# Fitting an antibody to a helical patch on a bacterial dehydrogenase domain

The surface covered by this antibody was mostly greasy. One helix offered a tyrosine, valines, a cysteine and a leucine, while a neighboring loop and helix added more leucines, with glutamates supplying some negative charge. The patch belongs to a bacterial UDP-glucose/GDP-mannose dehydrogenase N-terminal domain-containing protein. All structures and outcomes here were predicted by computer, and none was checked at the bench.

Target sequence: MSITVAGTGYVGLVTGVCLAELGHQVTCIDIQEEKIETLQAGHSPIYEPGLEPLLQNNLSSGRLDFTTDSQSAHK

Starting antibody Fv: VH: EVQLVESGGGLVQPGGSLRLSCAASGFTFSGFFMSWVRQAPGKGLEWVSLIFLGDIINYADSVKGRFIISRDNSKNTLYLQMNSLRAEDTAVYYCARVDVELYMDVWGQGTTVTVSS VL: DIQLTQSPSFLSASVGDRVTITCRASQGIDDDLAWYQQKPGKAPKLLIYGASNLQSGVPSRFSGSGSGTEFKLTISSLQPEDFATYYCQQYGYQPPWTFGQGTRLEIK

Predicted starting complex, target first:
């Protein structure tokens, strides 16, 4: 199942990571390029214990992706 | 047919402990976030805690360090371990199912906790 | 923390009236606001999510509007079963996710 999450604030990021952990194919979109680059590198721009390991695992598995390009996230 | 049923409430002395349970049925429990919300007698609703899937947990400042939320997906059950209870913890405690967008779409009927000497 | 202030705190109205309850957030929360109805001795019930989306099974006389910091719940033609306490709740940005203090709606 492919899911698109708009925004990478706390709610968007945590829910997107959790949906990927549940096995969904998740693409998170944000207009803020620096934030997306940080996330793509496996680092959370927000402090939340437990989040970064889930982020990294799901990036590695390919279930989670971050982009500024809404067209590439469309499915 | 979606149901949440809380249990474990009762009378307890200040400093005591109590464990609340919330039995879920009618939906895939492991696919939802879960929350506890409380309501003191005659007062409004107060968010207490939220558990996403198991590793990401948030608490209200008023309970942080004293309350522990947990879930057992194999038993479709949400828990709230309440330690070091205070008079101000007296309330009806509601279990709520949380949508991925974080609003609470299903509520239990609540269990009453009274903290009194 | 984001504070929600409801107005009025108490409202007396007649069956058939149009009623509006306002919820104001101390910071912008986009449309991440829900409205709940609670009758005495009962659990809250979700009415509106995302500021304006009607939950399944909720009568169409209920509607929600607003974004940012000011939100409204409207009952277009008040029915006897609508006398209750109404709460707004924000679930935006980051924890804690807070409730308004409530608006008690009573029959005149």

Numbering runs sequentially along each chain, without a standard antibody scheme. Antibody residues are labeled heavy-chain or light-chain, and all others belong to the target.

At the start, the heavy-chain loop CDR-H2 lay across the helical patch, while the light-chain loop CDR-L3 gathered around the target's Tyr10. In each round, a script added mutations to the best design so far, and they were carried forward only if predicted binding improved.

## Round 1: heavy-chain N58H and light-chain Q94D

Both mutations replaced neighbors of the target's Tyr10: heavy-chain Asn58 hydrogen-bonded to it, and light-chain Gln94 rested against it. The antibody bearing this pair was predicted to engage the target less tightly than the starting design did.

No reliable binding arrangement emerged. Disturbing both partners of the tyrosine at once may have been costly, but their effects could not be separated.

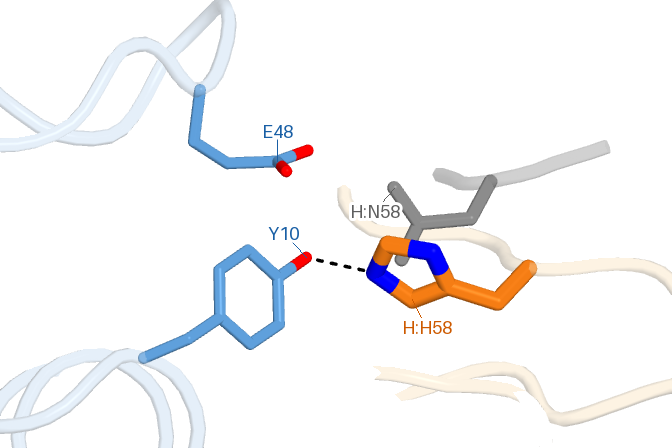
Heavy-chain N58H near target Tyr10 and Glu48, with the old side chain in gray, the new one in orange and target residues in blue. Dashes in these pictures mark polar contacts in a single prediction; the description keeps to bonds found in a majority of the models.

## Round 2: heavy-chain G54F, I56F and N58H

Heavy-chain Gly54 had no lasting contact, heavy-chain Ile56 sat among Val14, Glu48, Leu51 and Leu54, and heavy-chain Asn58 bonded to Tyr10. Owing to the three mutations, the modelled complex weakened.

The antibody's placement became uncertain, leaving no contacts to show which of the new rings was responsible.

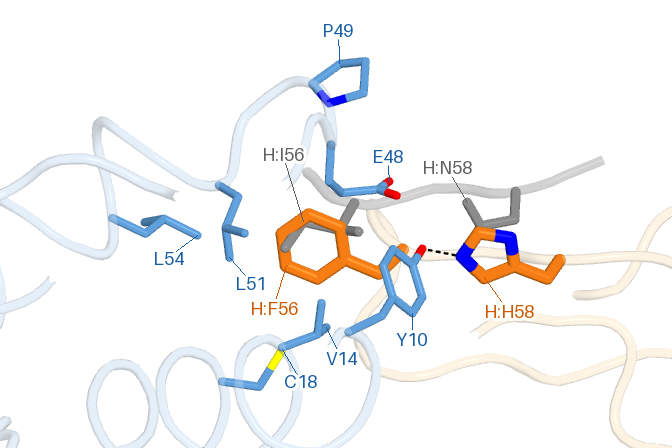
Heavy-chain I56F and N58H with target residues including Tyr10, Val14, Glu48 and Leu54.

## Round 3: heavy-chain G31E and I56F

Heavy-chain Gly31 only grazed Leu22, whereas heavy-chain Ile56 occupied the patch around Val14 and Leu51. The expected effect of G31E and I56F on affinity was essentially none.

Heavy-chain Glu31 leaned on Leu22, and heavy-chain Phe56 kept the isoleucine's partners while reaching Cys18. However, heavy-chain Phe52 lost Cys18, heavy-chain Leu53 lost Glu21, and light-chain Gln94 lost Tyr10. The gains and losses plausibly canceled, and neither mutation was kept.

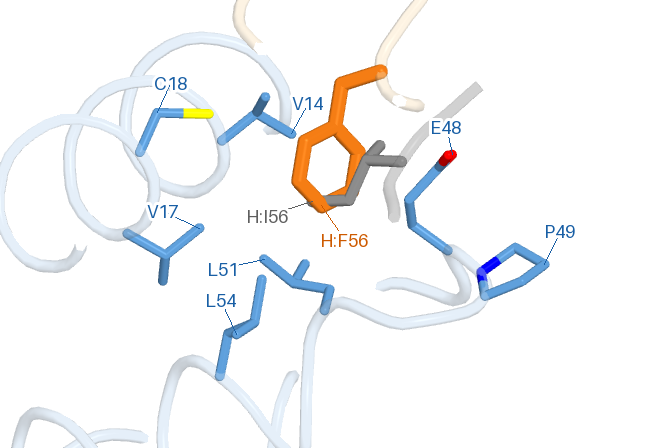
Heavy-chain I56F among target residues including Val14, Cys18, Leu51 and Leu54.

## Round 4: heavy-chain I57V and light-chain Y93W

I57V shortened heavy-chain Ile57, which brushed Glu48, and Y93W enlarged light-chain Tyr93, which skimmed Tyr10 and Val11. Predicted binding afterward was worse than that of the starting design.

The variant had no dependable pose, and such faint original contacts did not explain the decline.

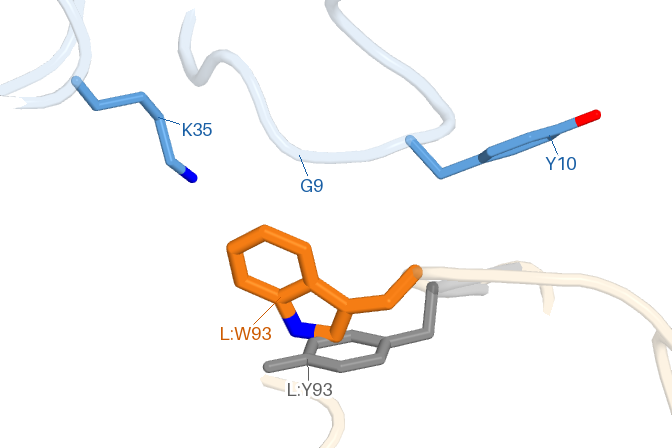
Light-chain Y93W with target Gly9, Tyr10 and Lys35.

## Round 5: heavy-chain S30W and light-chain Q94A

Heavy-chain Ser30, just within reach of Leu22, became tryptophan, and light-chain Gln94, lying against Tyr10, became alanine. Basically, the pair pushed computed binding downward.

The bound geometry was unresolved. A bulky ring at the rim or a shortened side chain beside the tyrosine could each have contributed.

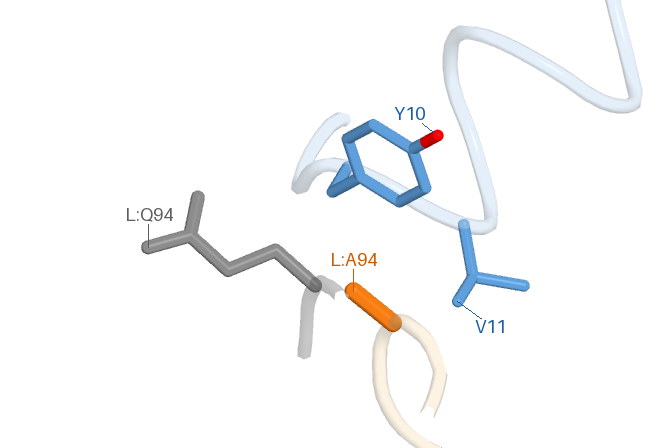
Light-chain Q94A beside target Tyr10 and Val11.

## Round 6: heavy-chain I56K and N58V, light-chain Y93L

These mutations replaced heavy-chain Ile56 in the Val14 patch, heavy-chain Asn58 with its bond to Tyr10, and light-chain Tyr93 at the fringe of Tyr10 and Val11. The antibody bearing them was predicted to hold the target less tightly than the starting design did.

No trustworthy pose was found. Although Glu48 offered an opposite charge nearby, lysine may have been poorly suited to the surrounding valine and leucines, since burying a charge means stripping away its water.

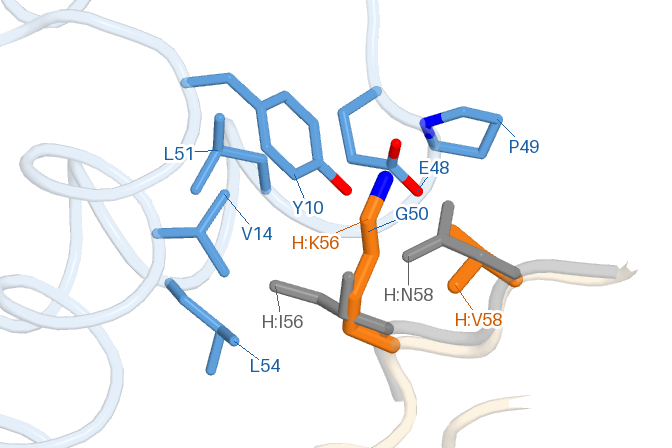
Heavy-chain I56K and N58V laid onto the earlier design's pose, near target Tyr10, Val14, Glu48 and Leu51.

## Round 7: heavy-chain I56W and V100T, light-chain Y93V

Heavy-chain Ile56 again gave up its place against Val14, Glu48 and the leucines. Heavy-chain Val100 had only brushed Thr15 and Leu19, as light-chain Tyr93 had Tyr10 and Val11. With all three mutations, the modelled complex stayed about as stable as before, so the starting design remained in place.

Heavy-chain Trp56 added Cys18 and a hydrogen bond to Glu48, heavy-chain Thr100 made a backbone hydrogen bond with Thr15, and light-chain Val93 grazed Tyr10. Among other shifts, heavy-chain Asn58 switched its bond from Tyr10 to Glu48, and light-chain Trp97 left Tyr10. The patch apparently had room for a large aromatic ring.

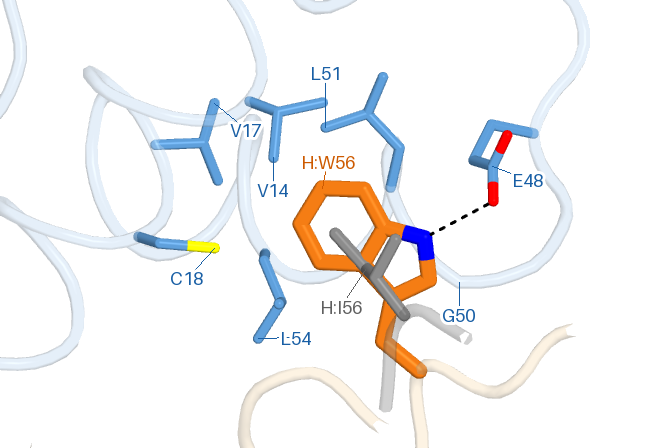
Heavy-chain I56W among target residues including Val14, Cys18, Glu48 and Leu54.

## Round 8: heavy-chain G54F, I56F and I57T

Within CDR-H2, heavy-chain Gly54 had no steady partner, heavy-chain Ile56 covered the Val14 patch, and heavy-chain Ile57 scarcely reached Glu48. The predicted effect of these mutations on affinity was strongly beneficial, and all three were carried forward.

The antibody shifted on the target. Heavy-chain Phe54 lay against Glu21 and Leu54, heavy-chain Phe56 added Cys18 and Gly50 to the isoleucine's partners, and heavy-chain Thr57 formed a backbone hydrogen bond with Tyr10. Heavy-chain Phe33 gained Leu19, and heavy-chain Phe52 traded Cys18 for Val11 and Thr15. Meanwhile, heavy-chain Asn58 released Tyr10, and heavy-chain Leu53 left Glu21.

The new rings probably covered the greasy surface more fully. Yet both had appeared in round 2, so their value seemed to depend on having threonine at heavy-chain position 57, retaining asparagine next door, or both.

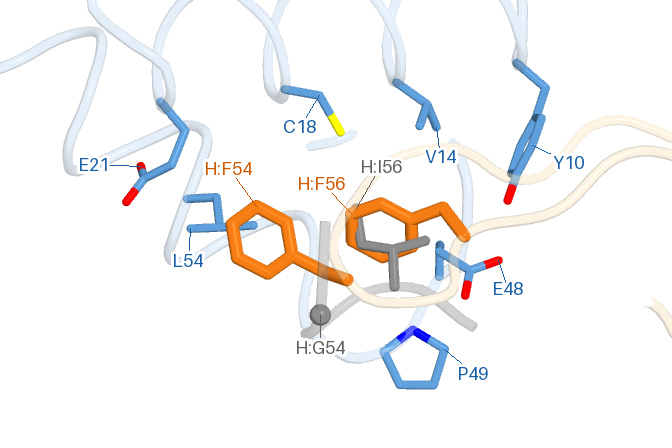
Heavy-chain I56F and G54F with target residues including Val14, Cys18, Glu21 and Leu54.

## Round 9: heavy-chain T57K and light-chain D32E

In the shifted pose, heavy-chain Thr57 had its backbone bond with Tyr10, and light-chain Asp32 formed a salt bridge with Lys75. Predicted binding after T57K and D32E was worse than that of the best design so far.

Heavy-chain Lys57 hardly met Tyr10, and light-chain Glu32 had no stable partner. Packing against Ile3, Val11 and Thr15 also thinned, despite a new contact with Met1. Side chains can influence how a loop sits, so lysine may have displaced the backbone bond.

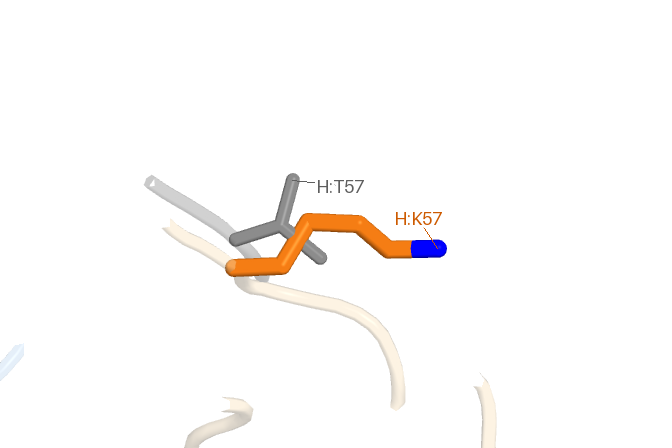
Heavy-chain T57K, with no target residue close enough to be drawn.

## Round 10: heavy-chain F52Y and light-chain Y93L

Heavy-chain Phe52 pressed against Val11, Val14 and Thr15, while light-chain Tyr93 now covered Val5, Ala6 and Thr15. In short, mutating them drove predicted binding down.

Heavy-chain Tyr52 lost Val11, as did light-chain Trp97, and light-chain Leu93 retained only Val5. An added hydroxyl may have fitted poorly among the valines, and leucine probably could not span strand and helix as tyrosine had.

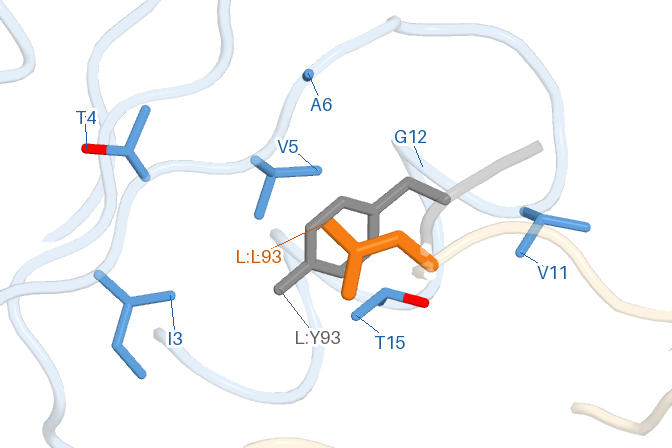
Light-chain Y93L near target residues including Val5, Ala6, Val11 and Thr15.

## Round 11: heavy-chain G31S and L102P, light-chain Y93H

Heavy-chain Gly31 grazed Leu22, heavy-chain Leu102 skimmed Val11 and Thr15, and light-chain Tyr93 lay on Val5, Ala6 and Thr15. The antibody bearing their replacements was expected to engage the target far less tightly than the best design so far.

It could not be placed with confidence. Proline may have distorted CDR-H3, or the more polar histidine may have been a poor substitute on the strand.

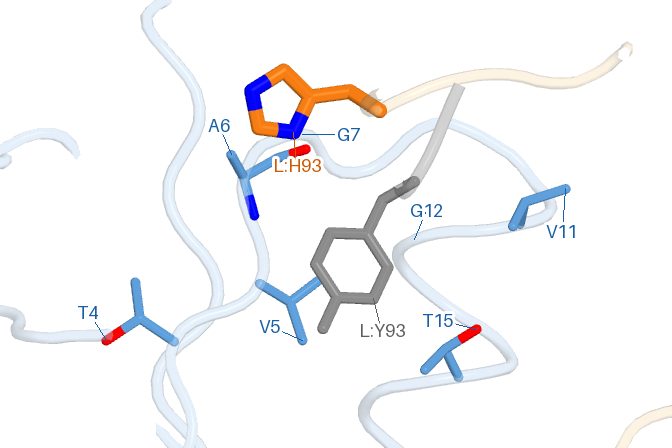
Light-chain Y93H laid onto the earlier design's pose, near target Val5, Ala6 and Thr15.

## Round 12: heavy-chain F54I and F56L

Smaller, branched side chains replaced heavy-chain Phe54, on Glu21 and Leu54, and heavy-chain Phe56, in the patch around Val14, Cys18 and Leu51. Owing to this pair, the predicted complex weakened sharply.

No clear pose remained. Both replacements were hydrophobic, which suggested that the size or flat shape of at least one ring mattered in this arrangement.

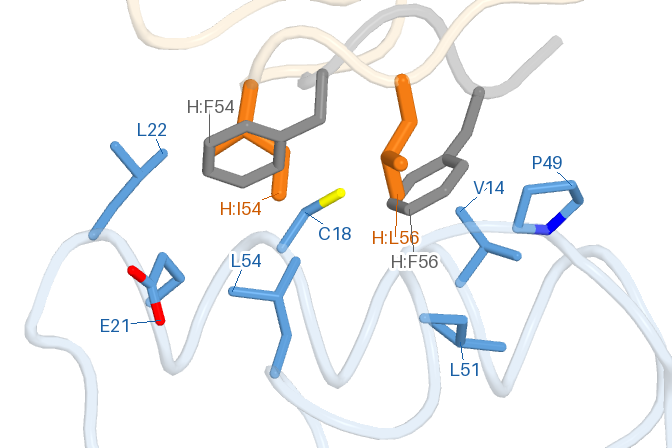
Heavy-chain F56L and F54I with target residues including Val14, Cys18, Glu21 and Leu54.

## Round 13: heavy-chain L102I, light-chain D31S and Y93F

Heavy-chain Leu102 lightly touched Val11 and Thr15, light-chain Asp31 just reached Lys75, and light-chain Tyr93 covered Val5, Ala6 and Thr15. The computed effect of the mutations on affinity was severely detrimental.

Without a reliable structure, the cause stayed open. Losing a hydroxyl, removing a charge or moving a branch closer to the backbone could each have mattered.

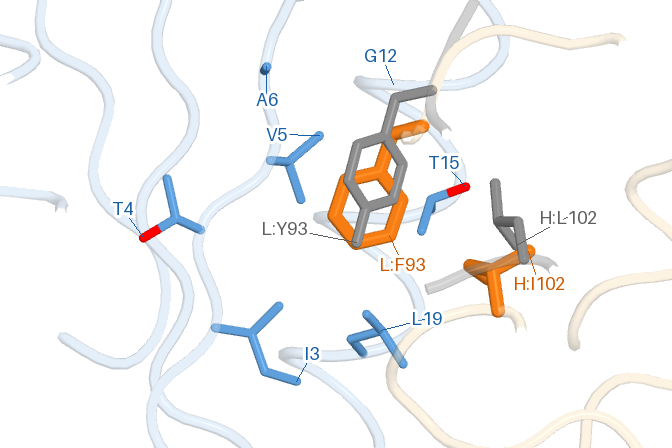
Light-chain Y93F and heavy-chain L102I near target Val5, Ala6, Thr15 and Leu19.

## Round 14: heavy-chain F56N and light-chain D32E

Heavy-chain Phe56 filled the patch between Val14, Cys18 and the leucines, and light-chain Asp32 paired with Lys75. Modelled binding after F56N and D32E was far worse than that of the best design so far.

The pose was again uncertain. Asparagine seemed the likelier cause, because a small polar amide replaces little of a phenyl ring's hydrophobic surface.

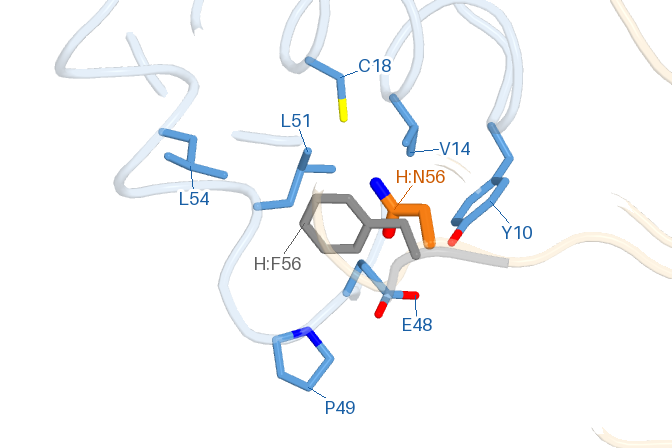
Heavy-chain F56N laid onto the earlier design's pose, among target Val14, Cys18, Leu51 and Leu54.

## Round 15: heavy-chain G31E and light-chain D32E

Glutamate replaced both heavy-chain Gly31, which grazed Leu22, and light-chain Asp32, the partner of Lys75. Basically, the pair pushed predicted binding upward, and both mutations were kept.

Heavy-chain Glu31 settled against Leu22, plausibly using the nonpolar stem of its side chain, while light-chain Glu32 made no steady contact. The salt bridge therefore looked dispensable, pointing to the heavy-chain mutations as the likelier problems in rounds 9 and 14. Neither glutamate was tested alone.

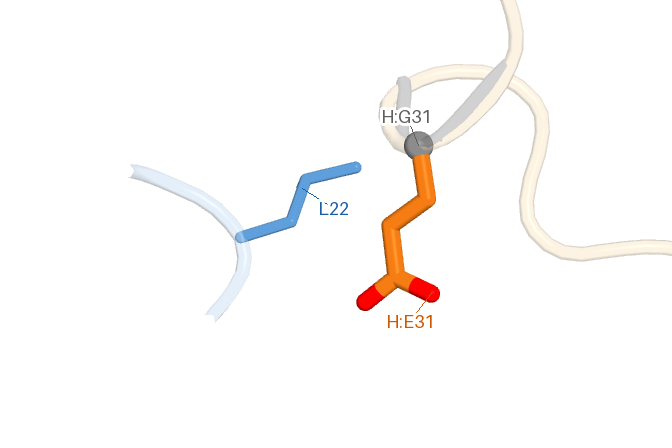
Heavy-chain G31E beside target Leu22.

## Round 16: heavy-chain D55G and N58H

Heavy-chain Asp55 had no consistent target contact, and heavy-chain Asn58 by now only brushed Tyr10 and Val11. The antibody bearing D55G and N58H was predicted to engage the target more tightly than the best design so far, and it took that design's place.

Heavy-chain His58 rested on Val11. Heavy-chain Gly55 still had no steady partner, though it may have eased the loop's turn. Unlike in rounds 1 and 2, histidine no longer displaced a hydrogen bond to Tyr10, which could explain the different result.

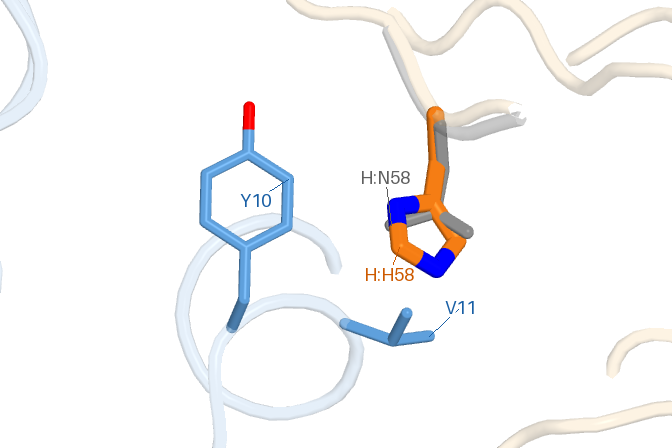
Heavy-chain N58H with target Tyr10 and Val11.

## Round 17: heavy-chain L53V and L102I

Heavy-chain Leu53 lay against Cys18 and Leu22, while heavy-chain Leu102 sat at the edge of Val11 and Thr15. Owing to L53V and L102I, the computed complex weakened greatly, and both were discarded.

No convincing pose emerged. Valine may have been too short to cover the helix, but L102I had also accompanied the large drop in round 13.

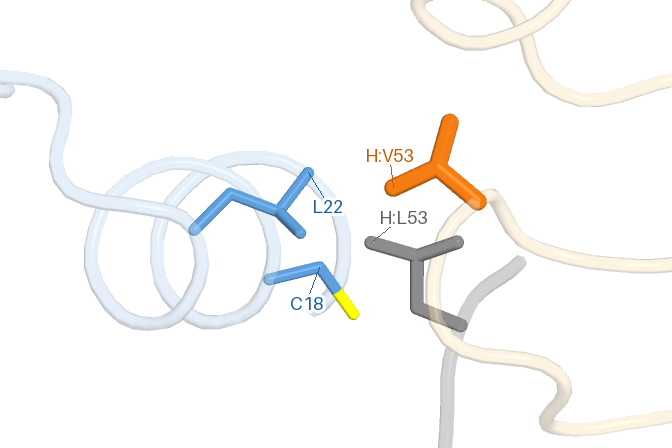
Heavy-chain L53V beside target Cys18 and Leu22.

## The resulting antibody and what the target wants

The best design overall came from round 16, carrying heavy-chain G31E, G54F, D55G, I56F, I57T and N58H, plus light-chain D32E. It was predicted to bind far better than the start, with a confidently modelled interface.

Final sequence: VH: EVQLVESGGGLVQPGGSLRLSCAASGFTFSEFFMSWVRQAPGKGLEWVSLIFLFGFTHYADSVKGRFIISRDNSKNTLYLQMNSLRAEDTAVYYCARVDVELYMDVWGQGTTVTVSS VL: DIQLTQSPSFLSASVGDRVTITCRASQGIDDELAWYQQKPGKAPKLLIYGASNLQSGVPSRFSGSGSGTEFKLTISSLQPEDFATYYCQQYGYQPPWTFGQGTRLEIK

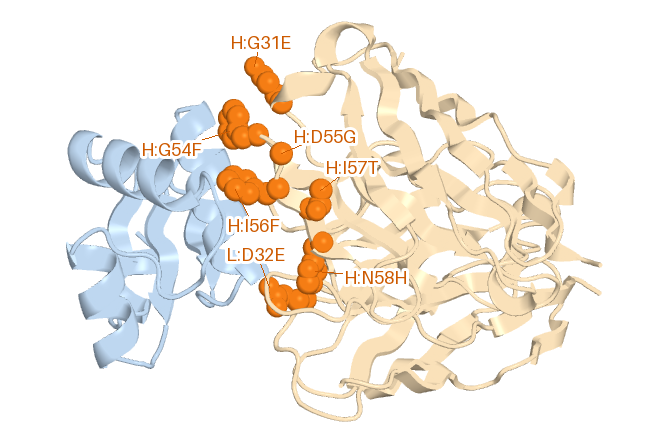
The whole final complex, with the target in pale blue, the antibody in pale orange and side chains that differ from the start as orange spheres.

The predictions favored broad hydrophobic coverage of the target's helix from Tyr10 to Leu22, extending to Leu51 and Leu54. Heavy-chain Phe33, Phe52, Leu53, Phe54 and Phe56 supplied that core. The last two paid off together with heavy-chain Thr57 and its backbone bond to Tyr10.

Around the core, the models favored light-chain Tyr93 across Val5 and Thr15, heavy-chain Val100 on Leu19, and heavy-chain Glu31 reaching Leu22. Rings surrounded Val11: light-chain Pro95 and Trp97, and heavy-chain His58, which arrived alongside a flexible glycine at heavy-chain position 55.

The predictions argued against lysine or asparagine at heavy-chain position 56, lysine at heavy-chain position 57, and trading both added phenylalanines for aliphatic residues. Even conservative mutations of heavy-chain Phe52, Leu53 and Leu102 or light-chain Tyr93 accompanied losses once the pose had shifted. Because mutations always came in groups, these preferences are best read as applying to combinations in a particular pose.